The target is a RiboL-PSP-HEPN domain-containing protein from Candidatus Berkelbacteria.

Target sequence: MQNHNLKSKNNQTLEAKIITAIGKTIWGVITLPFRKKKSGEIVERWKEVQELMAKDDVHAWTMAIIKADNILDSVLKKRVSGETTGERLKNMQGKITRDAMQSAWDAHKARNQIAHGESDISKSQAQDAIANFRKVLNEMGELQHE

Starting minibinder: PEEELYRAARAGKLEGEEYSLYQFMRRLEYYERRLASPGQSPEDRERYRRRIARLRRIIEQLQEMIRR

Structure prediction before any mutation:
Amino acid sequence: MQNHNLKSKNNQTLEAKIITAIGKTIWGVITLPFRKKKSGEIVERWKEVQELMAKDDVHAWTMAIIKADNILDSVLKKRVSGETTGERLKNMQGKITRDAMQSAWDAHKARNQIAHGESDISKSQAQDAIANFRKVLNEMGELQHE
Amino acid sequence: PEEELYRAARAGKLEGEEYSLYQFMRRLEYYERRLASPGQSPEDRERYRRRIARLRRIIEQLQEMIRR
């Protein structure tokens, strides 16, 4: 009886783990019409950002900013055209307040500093970035269960 | 190995944490090439080593997050 031999013969390498994770994400996207996309999905992802920020750990803060930026970008993709988050932010001009627009730009700059591999972000910089992400997402109506 | 991730990136299929992972992996490759290049000052090499170490930690964290 060898019906599970293929599983044991399919070694779990780092490449296999990455491919599997990407596959699960792709399958999740394929099945999203079945689950219906709601603003509740954004709220759940935002809770993960808040959990990371509650830790006293610069690495958790870094992940929080990356996740928050991904949330903002996913919302922007549904509302405006653009090839980059920066271009999409430009295309939001006139659709949100100037204050929220500035908050989005400041938050995205903080994420870009992480992406360039410079120095670690400070706690206050991380807190400011997350507050800025929260502000623009709230104005866009995405965090209604706050 | 990483070929599927890069193929998906070139096809525009990556979003969220997978796209971030791709971006950080490309940045890591950049600094690894800089570190390997001749003519770098000792100060620059040490700076590149610190950036590489930081990027590897971020990449590991992203991989763990995606695996969930």

All structures and outcomes here are computed by a structural model, so they are plausible predictions that no experiment has checked.

Problem: What happens when the binder takes two edits, glutamate 15 to tyrosine in a loop and arginine 54 to histidine in helix 3?

Solution: The variant is predicted to be deleterious. Glu15 only grazed the target's Lys77, while Arg54 lay against its Ser119 and formed a salt bridge with Asp120. The variant has no reliable pose, and either edit could be responsible.

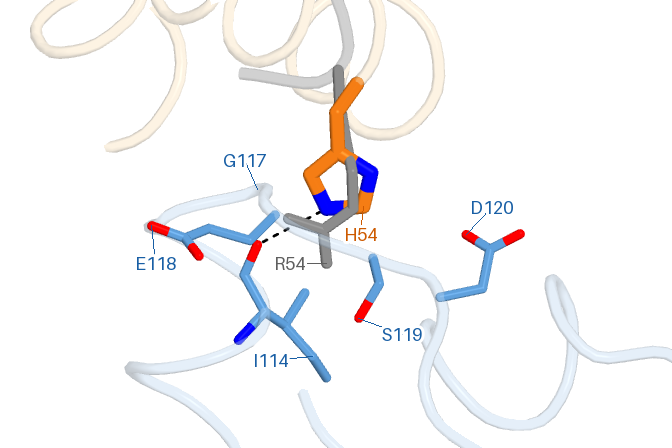
Arginine 54 to histidine near the target's Gly117 to Asp120, with the old side chain gray, the new one orange and target residues blue. Dashes in these pictures mark polar contacts in a single prediction; the text counts only contacts that most of the models share.

Problem: What about proline 1 to serine, at the binder's tip, with leucine 5 to phenylalanine in helix 1?

Solution: Together they are predicted to be neutral. Neither original residue had a lasting contact. In a shifted pose, Ser1 brushes the target's Trp27 and Thr31, and Phe5 rests on its Ile30 and Phe34, but this hydrophobic contact brings no evident gain. The starting design remains the running best.

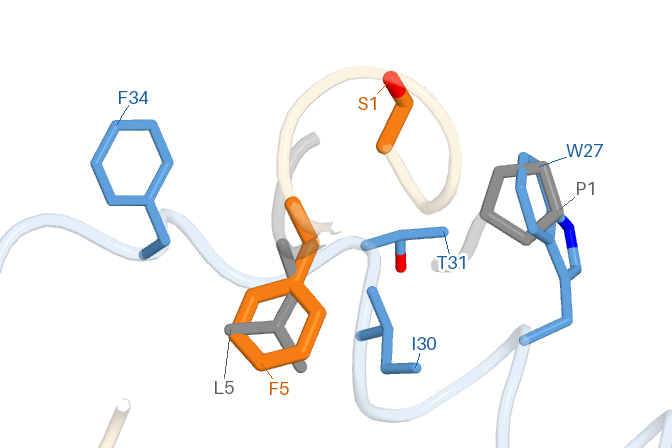
Proline 1 to serine and leucine 5 to phenylalanine near the target's Trp27, Ile30, Thr31 and Phe34.

Problem: How does the binder fare with arginine 27 to asparagine in helix 2 and arginine 51 to threonine in helix 3?

Solution: This pair is predicted to be beneficial and becomes the running best. Arg27 lay on the target's His116, whereas Asn27 just reaches Ala115. Thr51 trades a salt bridge with the target's Glu118 for a hydrogen bond to the Gly117 backbone. The binder shifts, and its Tyr31 now packs against and hydrogen bonds to His116. Shorter side chains may make room for this, though neither edit can be credited alone.

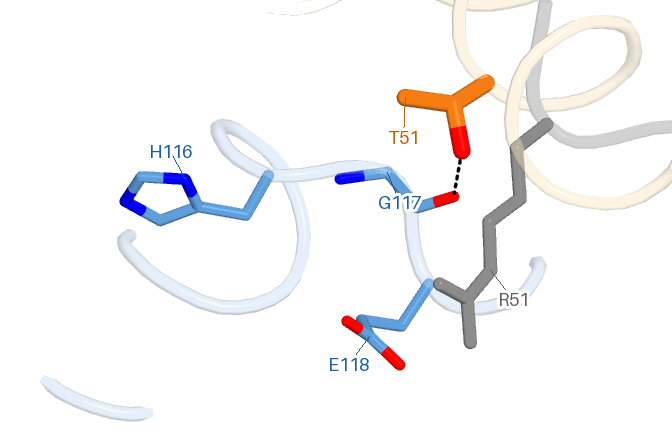
Arginine 51 to threonine beside the target's His116, Gly117 and Glu118.

Problem: What follows from tyrosine 31 to aspartate in helix 2, with arginine 47 to methionine in helix 3?

Solution: The predicted effect is deleterious. Asp31 loses both of the tyrosine's contacts with the target's His116. Met47 touches the target's Glu118 but, being uncharged, cannot keep arginine's salt bridge. Either loss could matter.

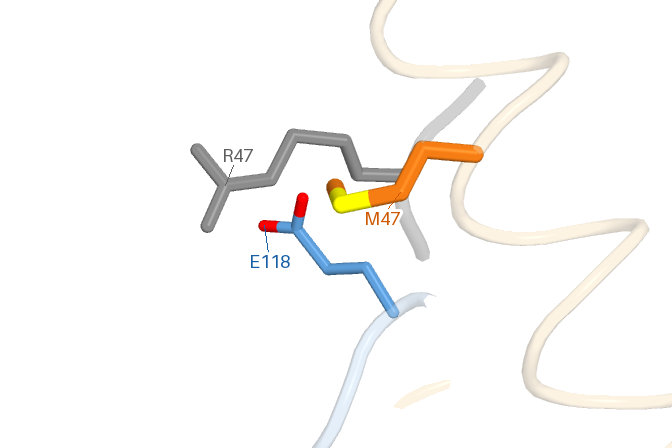
Arginine 47 to methionine beside the target's Glu118.

Problem: How does helix 1 respond to glutamate 2 to methionine and glutamate 4 to lysine?

Solution: The variant is predicted to be neutral and is set aside. Glu2 barely reached the target's Ile19, and Glu4 and both replacements have no steady contact. These positions seem peripheral to the interface.

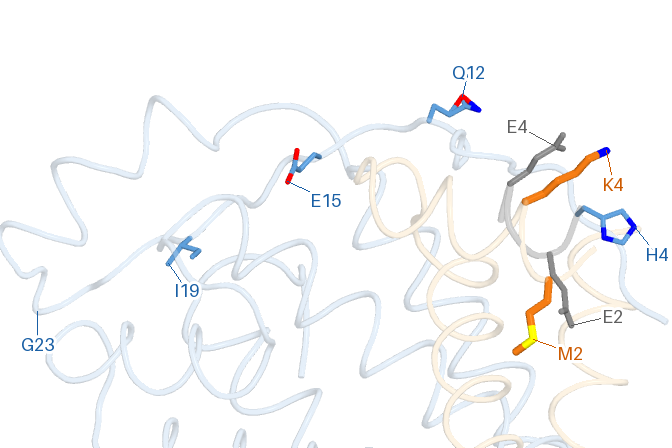
Glutamate 2 to methionine and glutamate 4 to lysine, with the target's Gln12, Glu15 and Ile19.

Problem: What comes of lysine 13 to leucine, in a loop, with threonine 51 to arginine, its original residue?

Solution: The combination is predicted to be beneficial, and both edits enter the running best. Leu13 gives up lysine's faint touch on the target's Ile30. Arg51 lies against the target's Gly117 instead of hydrogen bonding to it. As the pose moves, the binder's Arg54 gains a hydrogen bond to the Glu118 backbone and its Leu55 settles on His116 and Gly117, although Arg47 loses its salt bridge. A closer fit around this target loop may explain the gain.

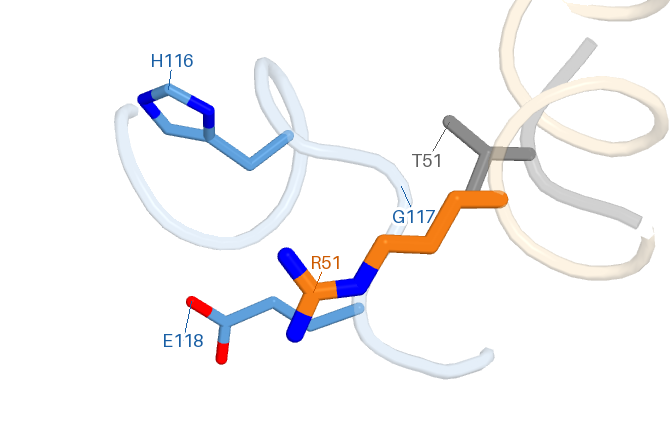
Threonine 51 to arginine beside the target's His116, Gly117 and Glu118.

Problem: What does tyrosine 31 to aspartate do on its own?

Solution: Alone, it is predicted to be deleterious. The packing and hydrogen bond with the target's His116 vanish again, and the binder's Arg51 and Arg54 slip off Gly117. Aspartate is probably too short to replace an aromatic ring that reaches the histidine.

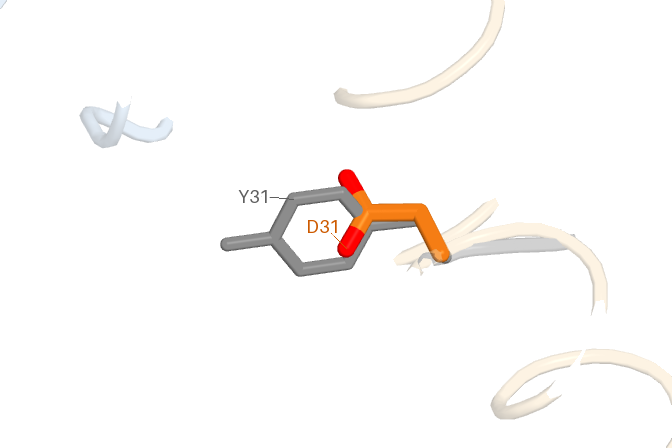
Tyrosine 31 to aspartate, with the old binder laid onto the new pose.

Problem: And arginine 54 to histidine on its own?

Solution: This edit is predicted to be strongly deleterious. Arg54 hydrogen bonded to the backbone of the target's Gly117 and Glu118, packed on Gly117 and Ser119, and paired with Asp120. His54 keeps the Gly117 packing and bonds to the Ile114 backbone instead. In the altered pose, the binder's Asn27 loses a hydrogen bond to Ala115 and its Tyr31 stops packing on His116, so the damage may lie partly in helix 2.

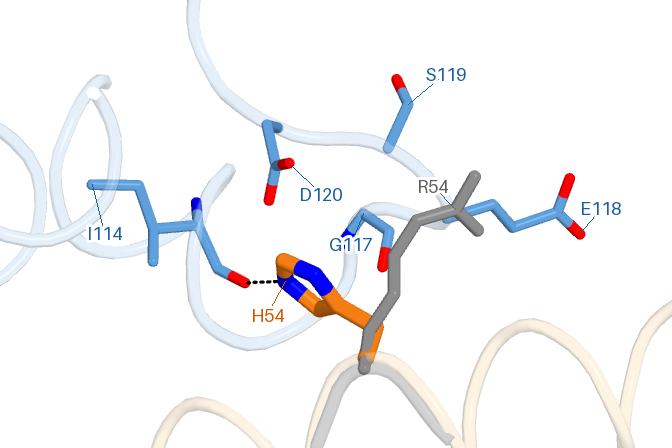
Arginine 54 to histidine among the target's Ile114 and Gly117 to Asp120.

Problem: What is the effect of tyrosine 19 to tryptophan in helix 2 and arginine 50 to methionine in helix 3?

Solution: The prediction is neutral, so the running best stands. Tyr19 skimmed the target's Glu83, and Trp19 has no stable partner. Met50, like Arg50, hardly touches the target's Gly117. There is apparently little to lose at either position.

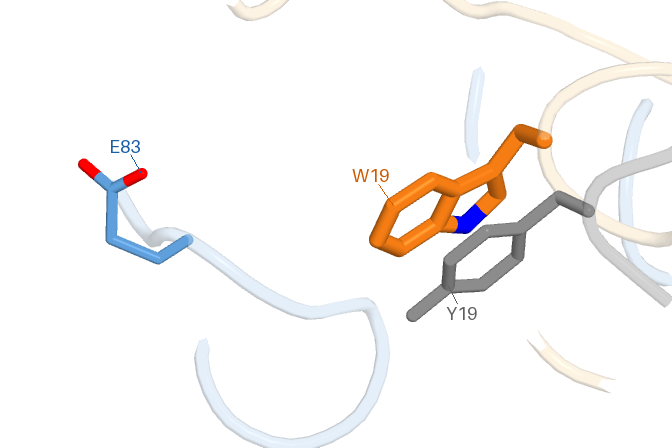
Tyrosine 19 to tryptophan near the target's Glu83.

Problem: How does arginine 54 to threonine, in helix 3, compare with the running best?

Solution: It is predicted to be neutral and is not kept. Of arginine's contacts, Thr54 retains only the packing on the target's Gly117. The salt bridge and backbone hydrogen bonds therefore look dispensable, which suggests that histidine's trouble comes from how its ring fits.

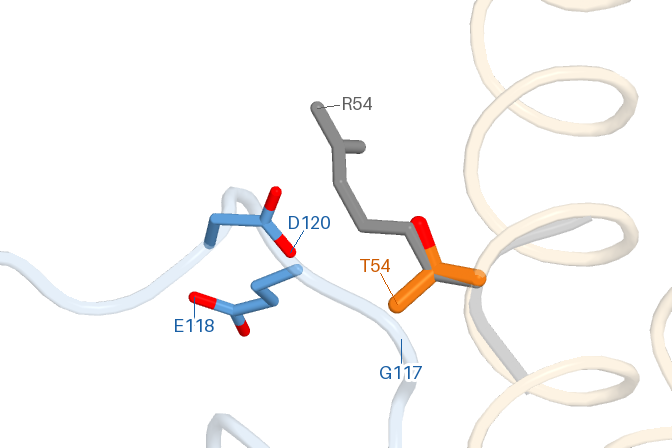
Arginine 54 to threonine near the target's Gly117, Glu118 and Asp120.

Problem: What happens with phenylalanine 24 to aspartate in helix 2 and isoleucine 58 to arginine in helix 3?

Solution: The pair is predicted to be severely deleterious. Phe24 covered the target's Ile66, Ile114 and Ala115, and Ile58 sat on its Thr62. No dependable pose remains. Burying charges against this largely nonpolar surface is probably costly, though the two edits cannot be separated.

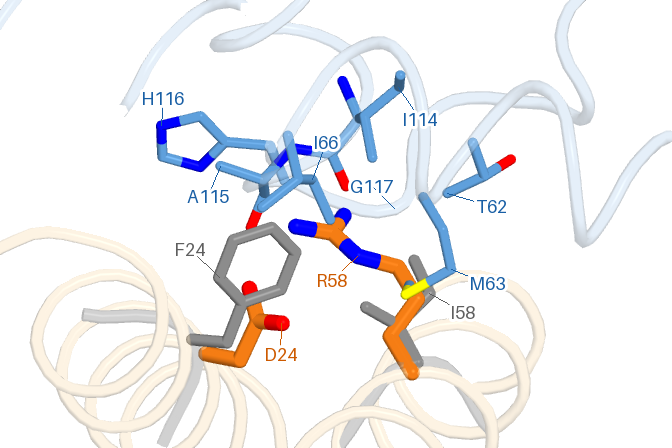
Phenylalanine 24 to aspartate and isoleucine 58 to arginine, overlaid on the earlier pose near the target's Thr62, Ile66, Ile114 and Ala115.

Problem: What does leucine 55 to tyrosine do in helix 3?

Solution: A deleterious effect is predicted. Leu55 fitted against the target's His116 and Gly117, whereas Tyr55 packs on Ala115 and hydrogen bonds to its backbone. The binder's Asn27 loses its own bond to that backbone, and its Tyr31 leaves His116. The larger ring seems to displace useful neighbours.

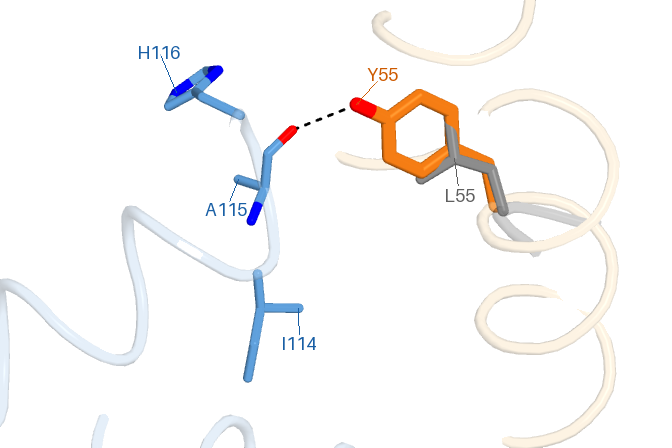
Leucine 55 to tyrosine beside the target's Ile114, Ala115 and His116.

Problem: What if helix 3 carries arginine 54 to tryptophan and methionine 65 to arginine?

Solution: The variant is predicted to be strongly deleterious. Arg54 ran along the target's Gly117 to Asp120 loop and Met65 lay on its Met63 and Lys67, but now the model cannot place the binder with confidence. Tryptophan may crowd the loop, or Arg65 may be repelled by Lys67.

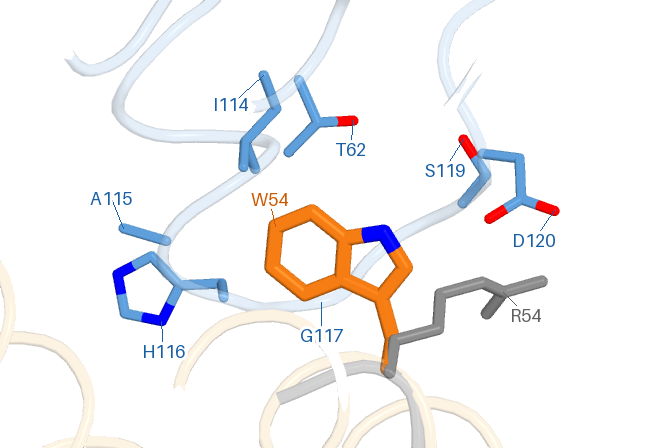
Arginine 54 to tryptophan, overlaid on the earlier pose near the target's Gly117, Ser119 and Asp120.

Problem: Where does arginine 54 to valine leave the design?

Solution: This edit is predicted to be neutral, and arginine stays. Like threonine, Val54 keeps just the packing on the target's Gly117. The position appears to accept a compact side chain or a flexible one more readily than a rigid ring.

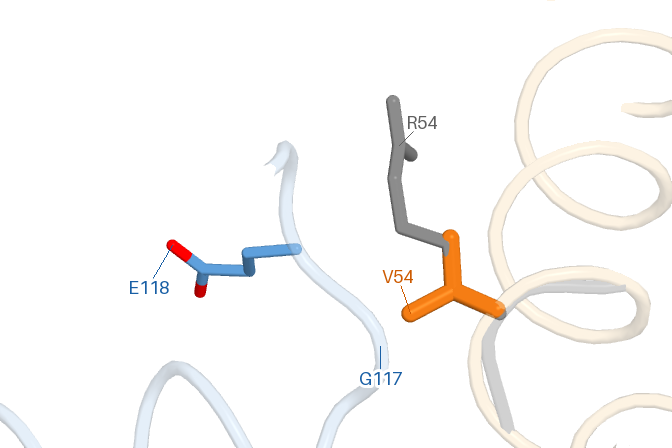
Arginine 54 to valine near the target's Gly117 and Glu118.

Problem: How does phenylalanine 24 to isoleucine play out in helix 2?

Solution: It is predicted to be beneficial and joins the running best. Phe24 touched the target's Ile66, Ile114 and Ala115, while Ile24 touches only Ala115. The binder's Glu17 gains a hydrogen bond to the target's Asn70, and its Gln61 loses one to the His59 backbone. A smaller hydrophobic residue may sit more comfortably, but the contacts do not clearly explain the gain.

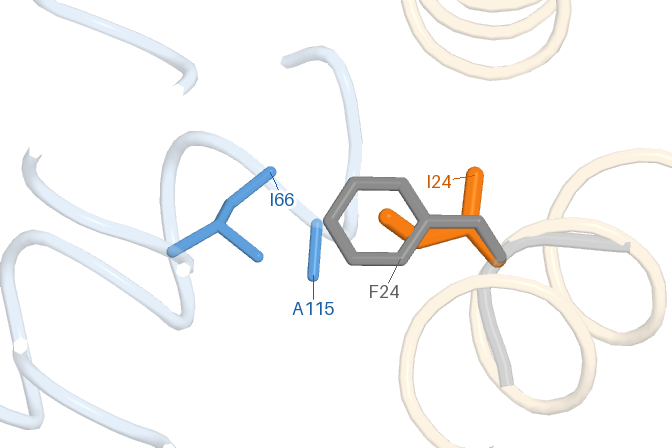
Phenylalanine 24 to isoleucine beside the target's Ile66 and Ala115.

Problem: What results from asparagine 27 to aspartate, also in helix 2?

Solution: The predicted effect is strongly deleterious. Asn27 hydrogen bonded to the backbone of the target's Ala115, but Asp27 merely rests against that residue. Aspartate lacks the amide hydrogens to donate such a bond, and its charge likely sits poorly near backbone oxygens. The pose shifts, pulling the binder's Ile24 off Ala115 and its Glu17 away from Asn70.

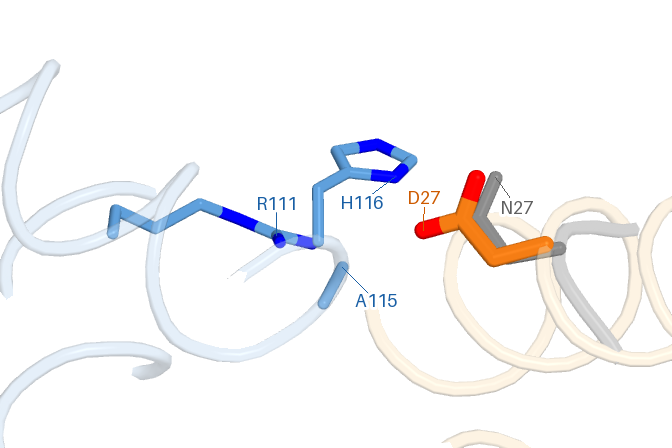
Asparagine 27 to aspartate near the target's Arg111, Ala115 and His116.

The best design overall carries lysine 13 to leucine, phenylalanine 24 to isoleucine and arginine 27 to asparagine. It is predicted to be far better than the start, with a confidently modelled interface.

Final sequence: PEEELYRAARAGLLEGEEYSLYQIMRNLEYYERRLASPGQSPEDRERYRRRIARLRRIIEQLQEMIRR

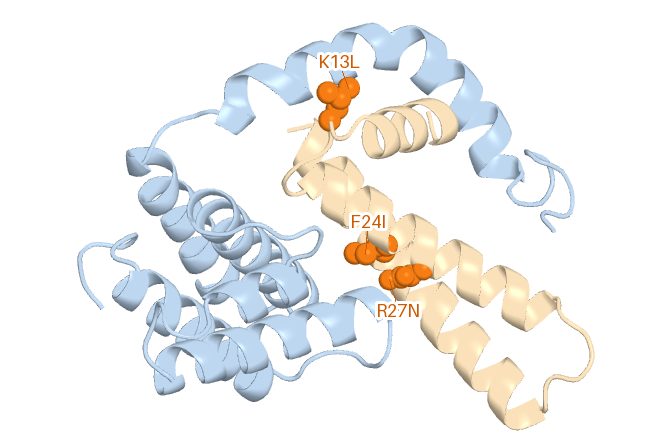
The final complex, with the target pale blue, the binder pale orange and side chains that differ from the start as orange spheres.

The predictions favor a binder that fits helices 2 and 3 closely around the target's Ala115, His116 and Gly117. On the binder, that means a modest hydrophobic residue at 24, a neutral hydrogen bond donor at 27, tyrosine at 31 and leucine at 55. Arg51 and Arg54 line the target's loop, though threonine or valine serves about as well at 54.

The binder's Ile58, Leu62 and Met65 supply nonpolar packing across the target's Thr62, Met63, Ile66, Lys67 and Ile114, with binder Arg57 and Gln61 against His59. On the polar side, binder Glu17 pairs with the target's Lys67, Glu17 and Ser20 hydrogen bond to Asn70, and Gln23 bonds to Arg111. Most of these positions are never edited, so their roles are inferred from the structure.

The predictions disfavor aspartate at binder positions 27 and 31, histidine at 54 and tyrosine at 55. Charges at 24, 58 and 65 and tryptophan at 54 also look risky, although they appear only in paired edits.